Engineer: The target is a four-helix bundle protein from Verrucomicrobiota, possibly one domain of it, and the site lies mostly along its helices.

The target sequence is MEKPPLQTFVTWQKAVRLAAHLYRLSWAEEHRPQGEDLRREAMHLACAIAVAQVATPPDPSDWEMPLGGCAELYTRLHVAELSGALTEREARGLLGQCEELERHLQGVRRTPTRTAGPGADTTNGAWPAPRPRLRG

The starting 68-residue minibinder is MSDAEERFVELLAKIFEKLQRYKKGGGTLDEAIDEVRDLMREAGYTEEEIDDMISHFREFFERFWRRL

Folding the sequences together gives this model.
Amino acid sequence: MEKPPLQTFVTWQKAVRLAAHLYRLSWAEEHRPQGEDLRREAMHLACAIAVAQVATPPDPSDWEMPLGGCAELYTRLHVAELSGALTEREARGLLGQCEELERHLQGVRRTPTRTAGPGADTTNGAWPAPRPRLRG
Amino acid sequence: MSDAEERFVELLAKIFEKLQRYKKGGGTLDEAIDEVRDLMREAGYTEEEIDDMISHFREFFERFWRRL
Repeated sequence: MEKPPLQTFVTWQKAVRLAAHLYRLSWAEEHRPQGEDLRREAMHLACAIAVAQVATPPDPSDWEMPLGGCAELYTRLHVAELSGALTEREARGLLGQCEELERHLQGVRRTPTRTAGPGADTTNGAWPAPRPRLRG
Repeated sequence: MSDAEERFVELLAKIFEKLQRYKKGGGTLDEAIDEVRDLMREAGYTEEEIDDMISHFREFFERFWRRL
């Protein structure tokens, strides 16, 4: 009936834990700006997930922003490893968290919002919206 | 899972819950942000850290508020 609280939404929890992980890392002085950028990107990702989850009405396209953010963060973590800002061990842990998060985000997008609770009907093979969303 | 990570998850959950409750109750975003500052003080953040966080995330809080 009502959407679950954000604190019980596993995808959101994973994004917040990834951000927390980045906030706990120590950054050498020469890498501090990069570390701050990574922290900010991870927080924006968690926020984008929160927005997509609470949006009314639900829209599967809202999940494109978190998916894009996850891919960007994944790429930036690789760059941070190659540039020496992250050790191999640190990068492996963070990249693994990103990969798991991306899998959850893909799963949420593949399950279009349905009004299947109290008796709603959904046309087979169609998005819940009858036509593509217009942007202007 | 460390205790610090759990507390951080809990803090963020409280922050978003406050925004949702204030919107439902007819409050303003600025009133909700005042509560966010209090939550961060209770969690041990300095005033400088709180101001920095609010400054960096003001646009997100506005966007979140609009989508509620």

Analyst: Binder helix 1 lays F8, V9, L12 and F16 across a patch including target W12, V16 and M43. Helix 3 sets F57, F60 and F64 along target C47 and V51. Every structure and change in binding here is predicted, not measured. Residues are the binder's unless marked as the target's, and each variant builds on the best design so far, the template.

Engineer: Before I order E5D, L12M, M53F and F64Y together, do they hurt binding?

Analyst: No, they are predicted to help greatly, and this becomes the template. D5 keeps the salt bridge to target R24, and flexible M12 covers target W12, V16 and M43 as leucine does. F53 gains a hydrophobic contact with target M43, while Y64 leaves target L6, A50, V51 and V54 for M65. The binder also shifts, so no single substitution earns the credit.

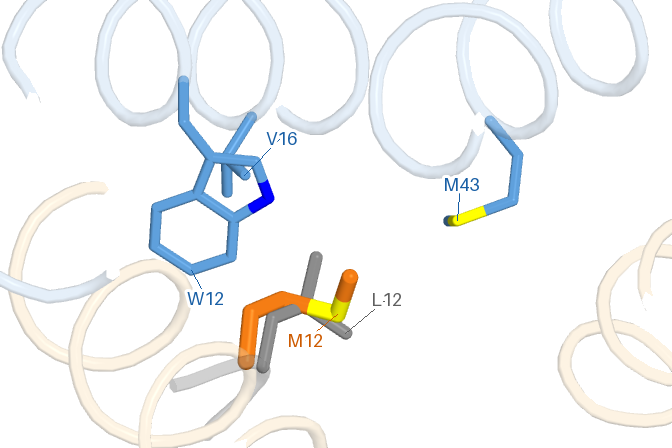
L12M beside target W12, V16 and M43, with the old side chain gray, the new one orange and target residues blue. Dashes in these pictures mark polar contacts in a single prediction; a bond that most other predictions lack is treated as absent in the text.

Engineer: Is the A13E, E59K, R67E variant worth synthesizing for tighter binding?

Analyst: No, predicted binding is far worse. E13 gains a hydrogen bond to target Q13, but the charge reversals on helix 3 remove the salt bridges from E59 to target R40 and R67 to target D62. Losing those matched charges plausibly contributes.

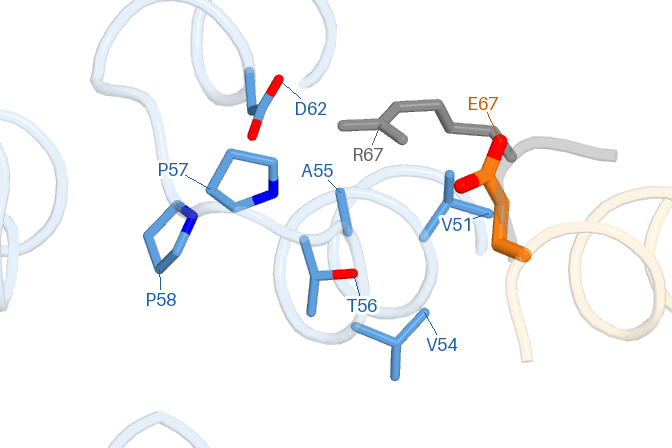
R67E with target V51, A55 and D62.

Engineer: What is the expected outcome of E6R, F61W and R67W?

Analyst: Greatly diminished predicted binding. Salt bridges to target R17 and D62 disappear. W61 only grazes target C47, where phenylalanine meets both C47 and V51. W67 finds target V54, A55 and T56 in an altered pose, apparently without compensating.

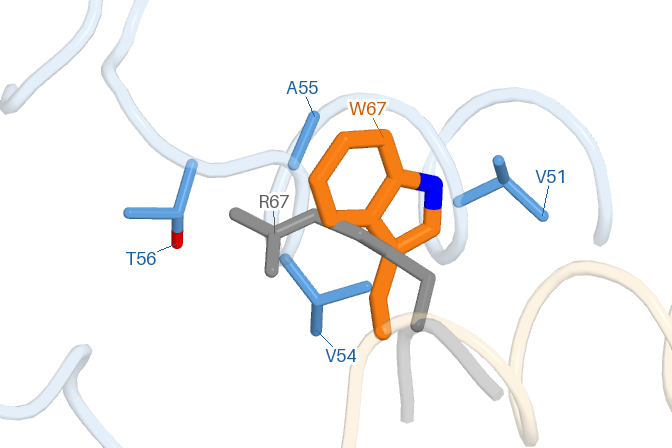
R67W near target V54, A55 and T56, with the old binder laid onto the new pose.

Engineer: Predict the effect of H56I, F60V and F61Y on complex formation.

Analyst: It is predicted to be strongly disfavoured. Position 56 loses its backbone hydrogen bond to target H44, and Y61 loses target V51. F60 spans target H44, C47, A48, V51 and M65, whereas valine reaches only H44 and C47, suggesting it is too small.

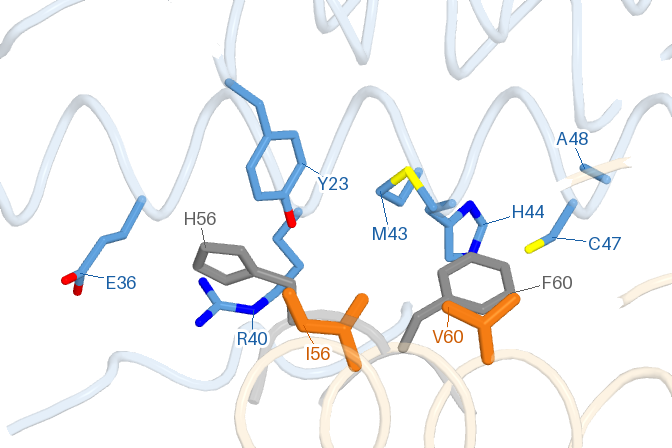
F60V and H56I with target R40, M43, H44 and C47.

Engineer: Before I put D52E on the order sheet, does it hurt binding?

Analyst: No, it is predicted to help, and it joins the template. On helix 3, D52 hydrogen-bonds to target Y23. Glutamate instead rests against that ring and forms a salt bridge with target R39, which H56 now touches too. The extra methylene probably brings the same charge within reach of the arginine.

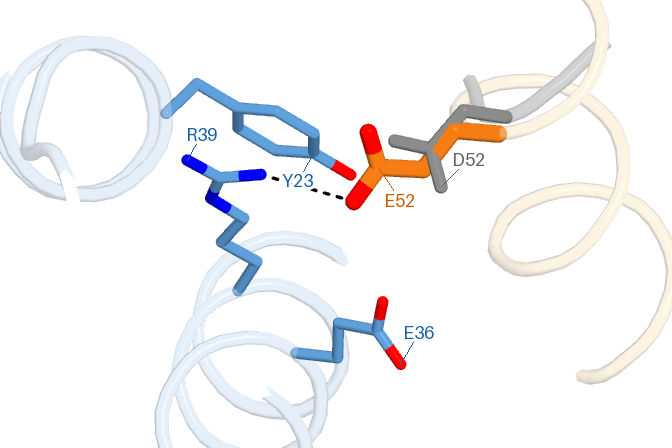
D52E with target Y23, E36 and R39.

Engineer: Is D5I with F8V and H56I worth making?

Analyst: No, it is expected to bind worse. I5 trades the salt bridge with target R24 for nonpolar contact. The smaller V8 keeps target A20 but loses V16 and M43, and I56 cannot make histidine's hydrogen bond to target Y23. Any of these could matter.

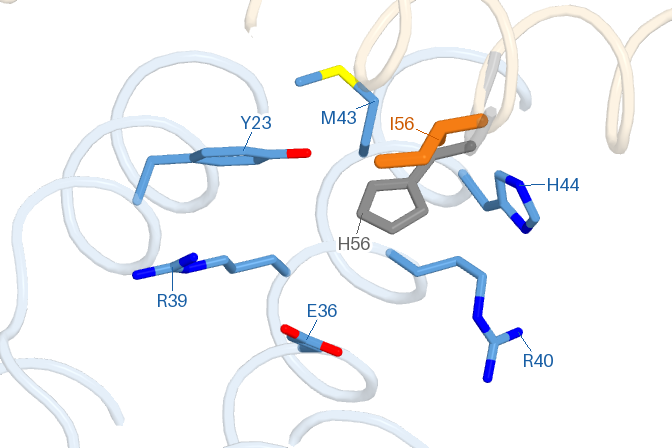
H56I with target Y23, R39, R40 and M43.

Engineer: What should I expect from E59H?

Analyst: Much weaker predicted binding. E59 lies against target H44, while histidine finds no lasting partner. The binder moves, and E52 loses its bridge to target R39. Glutamate may help position helix 3 along this positively charged stretch of the target.

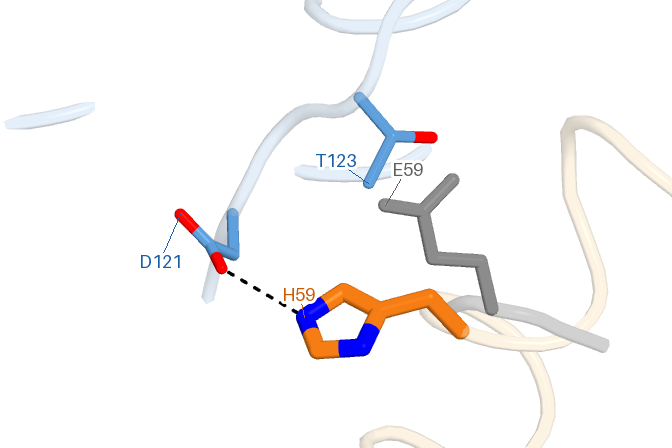
E59H with target D121 and T123, the old binder laid onto the new pose.

Engineer: How do M1L, E6D, A13T and L68A affect complex formation?

Analyst: The prediction strongly disfavours it. L1 gains target R24, D6 keeps the bridge to target R17, and position 68 stays peripheral. A13 nestles against target Q7 and W12, but threonine only brushes W12. Its branched side chain may fit poorly, though it is not tested alone. The pose changes, and E52 parts from target R39.

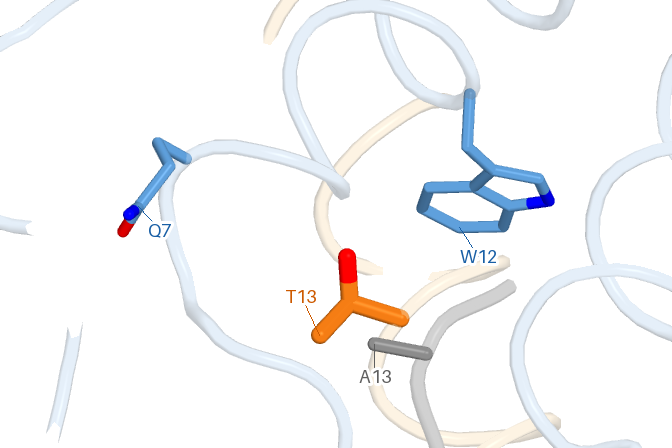
A13T with target Q7 and W12.

Engineer: Before I order H56W, does it hurt binding?

Analyst: Yes, predicted binding suffers badly. Tryptophan keeps target R40 and M43 but loses R39 and the hydrogen bonds to target Y23 and H44. Nearby E52 and E59 lose their partners too. This spot seems to suit a compact, polar ring.

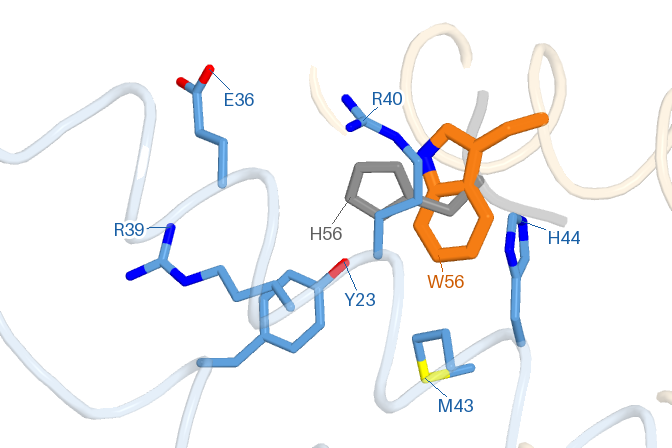
H56W with target Y23, R39, R40, M43 and H44.

Engineer: Is the F60W, F61W, R67N variant worth synthesizing?

Analyst: No, modelled binding is far worse. Despite its size, W60 reaches only target C47 and V51, and W61 loses its hold on both. Short, neutral N67 cannot replace the salt bridge to target D62. Larger rings bring less contact here.

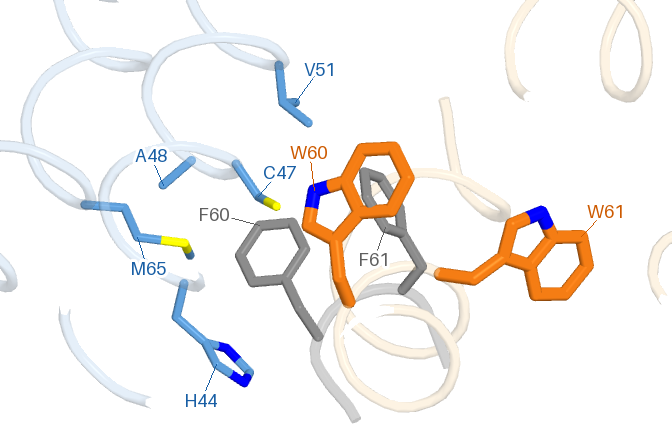
F60W and F61W with target H44, C47, V51 and M65.

Engineer: What is the expected outcome of A13G, I54V and F57M?

Analyst: Improved predicted binding, so all three enter the template. G13 draws back from target Q7 and W12, binder position 54 stays off the interface, and M57 only skims target C47, where phenylalanine sits firmly. M1 gains target R17, but the contacts do not explain the improvement.

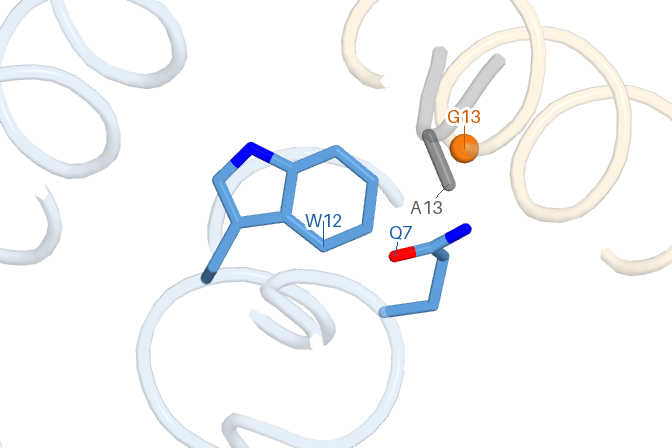
A13G with target Q7 and W12.

Engineer: Predict the effect of M1S, F60Y and F61L on complex formation.

Analyst: It is predicted to be about unaffected, and the template stays. S1 gives up target R17. Y60 and L61 both lose target V51, but tyrosine keeps the rest of phenylalanine's footprint and leucine still meets target C47. New contacts, including a backbone hydrogen bond from G13 to target Q7, may offset the losses.

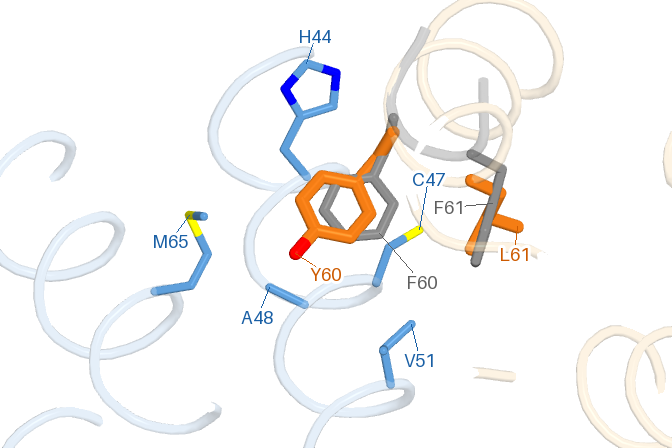
F60Y and F61L with target H44, C47, V51 and M65.

Engineer: Before I order M1E, M12I, F53Y and F60Y, do they hurt binding?

Analyst: Yes, computed binding falls sharply. I12 keeps methionine's partners, but E1 loses target R17, Y53 leaves target Y23, and Y60 retains only target H44 and C47. The polar links from E52 to target R39 and H56 to target Y23 also break, so the damage may be spread along helix 3.

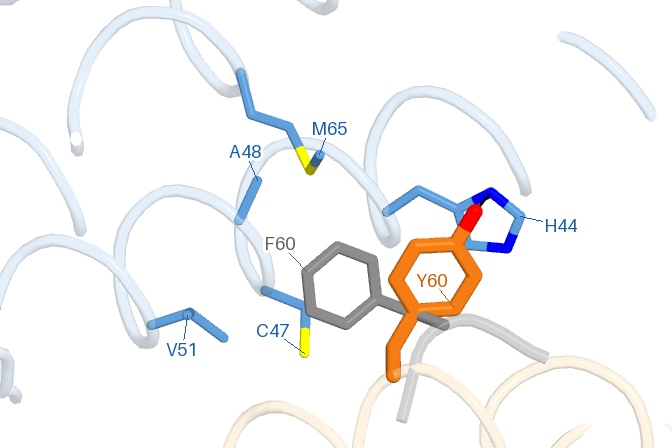
F60Y with target H44, C47, A48, V51 and M65.

Engineer: Is M1S with E17A and F60Y worth making for tighter binding?

Analyst: No, it is expected to bind far worse. S1 loosens from target R17, and position 17 remains at the edge of target Q7. Y60 loses target A48, V51 and M65, the binder shifts, and the same E52 and H56 links break. M1S and F60Y also occur in the neutral variant, so context seems to matter.

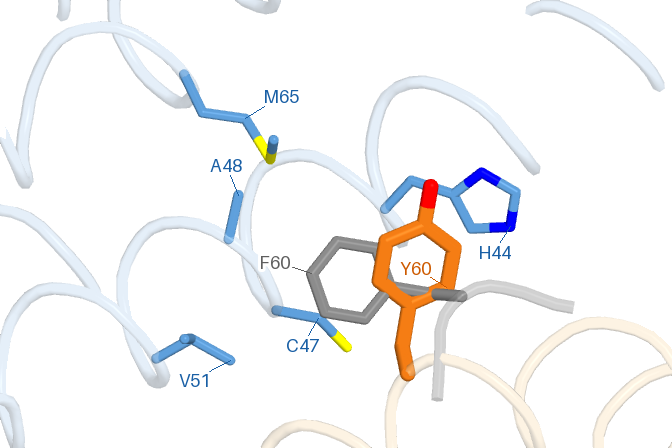
F60Y beside target H44, C47 and V51.

Engineer: What should I expect from E6Q, M12F, H56E and F61L?

Analyst: Much weaker predicted binding. F12 adds target A46, and E56 forms a salt bridge with target R40. However, E56 gives up target Y23, R39 and M43, neutral Q6 loses the bridge to target R17, and L61 disengages. One new charge pair apparently cannot cover those losses.

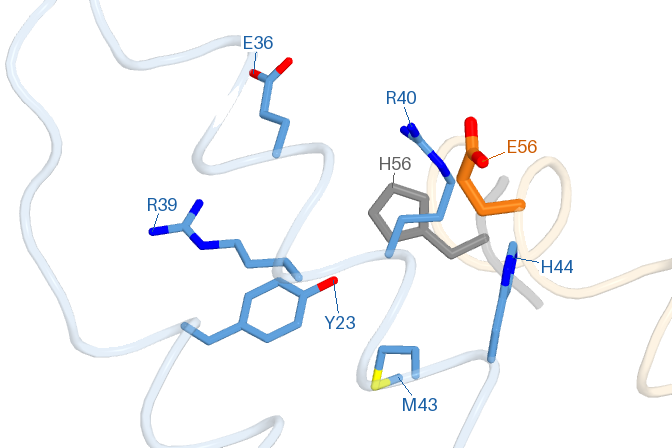
H56E with target Y23, R39, R40 and M43.

Engineer: How do E6D, F16V and Q20P affect complex formation?

Analyst: It is predicted to be strongly disfavoured. D6 preserves the bridge to target R17. Valine at 16 keeps target L6 but exchanges C47 and A50 for Q7 and W12. P20 loses target V54 and, lacking a backbone amide hydrogen, may distort helix 1.

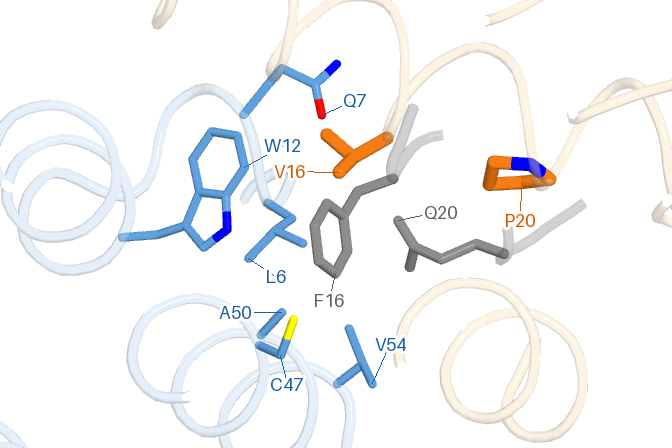
F16V and Q20P with target L6, C47, A50 and V54.

Engineer: Before I order F16N, E17I, E59F and F61L, do they hurt binding?

Analyst: Yes, predicted binding suffers greatly. N16 hydrogen-bonds to target Q7 and I17 settles against it, but position 16 loses target C47 and A50. F59 lets go of target H44, and L61 of target C47 and V51. The lost hydrophobic coverage probably contributes.

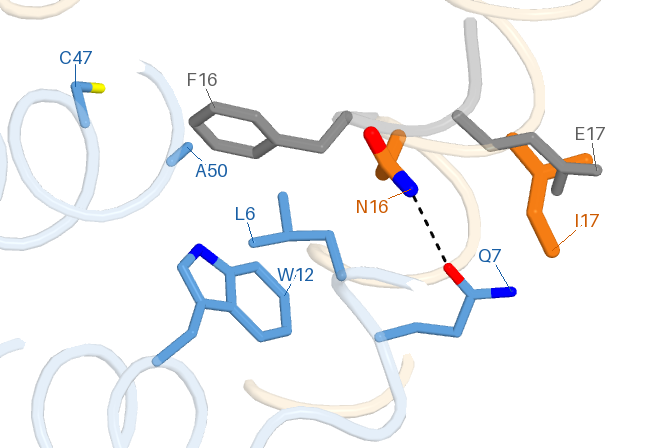
F16N and E17I with target L6, Q7, C47 and A50.

Engineer: Is the D5E, L29F, F60Y variant worth synthesizing?

Analyst: No, modelled binding is far worse. E5 keeps the bridge to target R24 and adds target A20, while position 29 on helix 2 stays away from the interface. Y60 again holds only target H44 and C47, and H56 loses target Y23, R39 and M43. Poorer seating of helix 3 is a plausible cause.

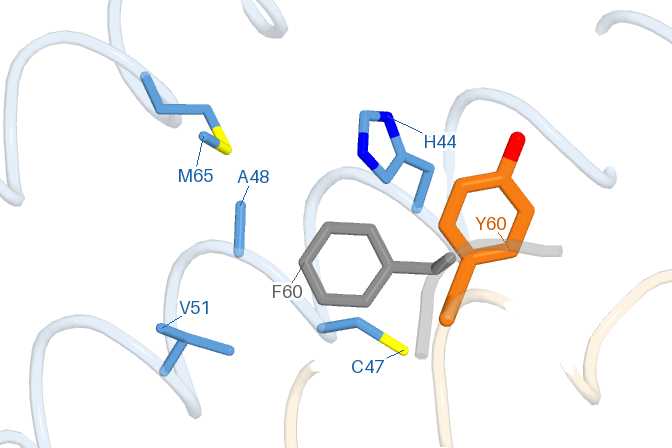
F60Y among target H44, C47, A48 and M65.

Engineer: Which design is best overall?

Analyst: The template carrying E5D, L12M, A13G, D52E, M53F, I54V, F57M and F64Y. It is predicted to bind far better than the start, with a confidently modelled interface.

Its sequence is MSDADERFVELMGKIFEKLQRYKKGGGTLDEAIDEVRDLMREAGYTEEEIDEFVSHMREFFERYWRRL

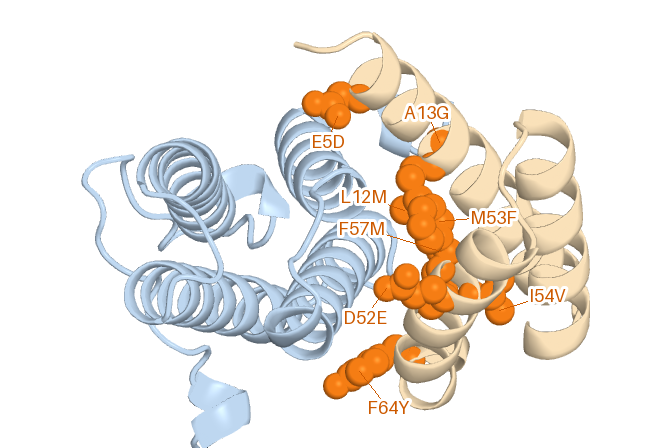
The final complex, with the target pale blue, the binder pale orange and side chains that differ from the start as orange spheres.

Engineer: What does this target want from a binder?

Analyst: The predictions favour a hydrophobic centre bordered by matched charges. On helix 1, nonpolar F8, V9 and M12 cover the patch around target W12 and V16, while F16 reaches target L6, C47 and A50. On helix 3, phenylalanines at 60 and 61 cover target C47 and V51, with aromatic F53 on target Y23 and Y64 on target M65.

Around these, they favour acids at 5 and 6 for target R24 and R17, and arginine at 67 for target D62. The clearest evidence, from single substitutions, supports glutamate at 52 for target R39, histidine at 56 between target Y23 and H44, and glutamate at 59.

They argue against tryptophan at 56 and histidine at 59. Less certainly, because the substitutions come in groups, they favour glycine or alanine at 13 and discourage reversed charges, smaller side chains at 8, 16 and 60, tryptophan at 60 or 61, and proline at 20. Tyrosine at 60 and leucine at 61 are tolerated in one combination, but appear in no variant with better predicted binding.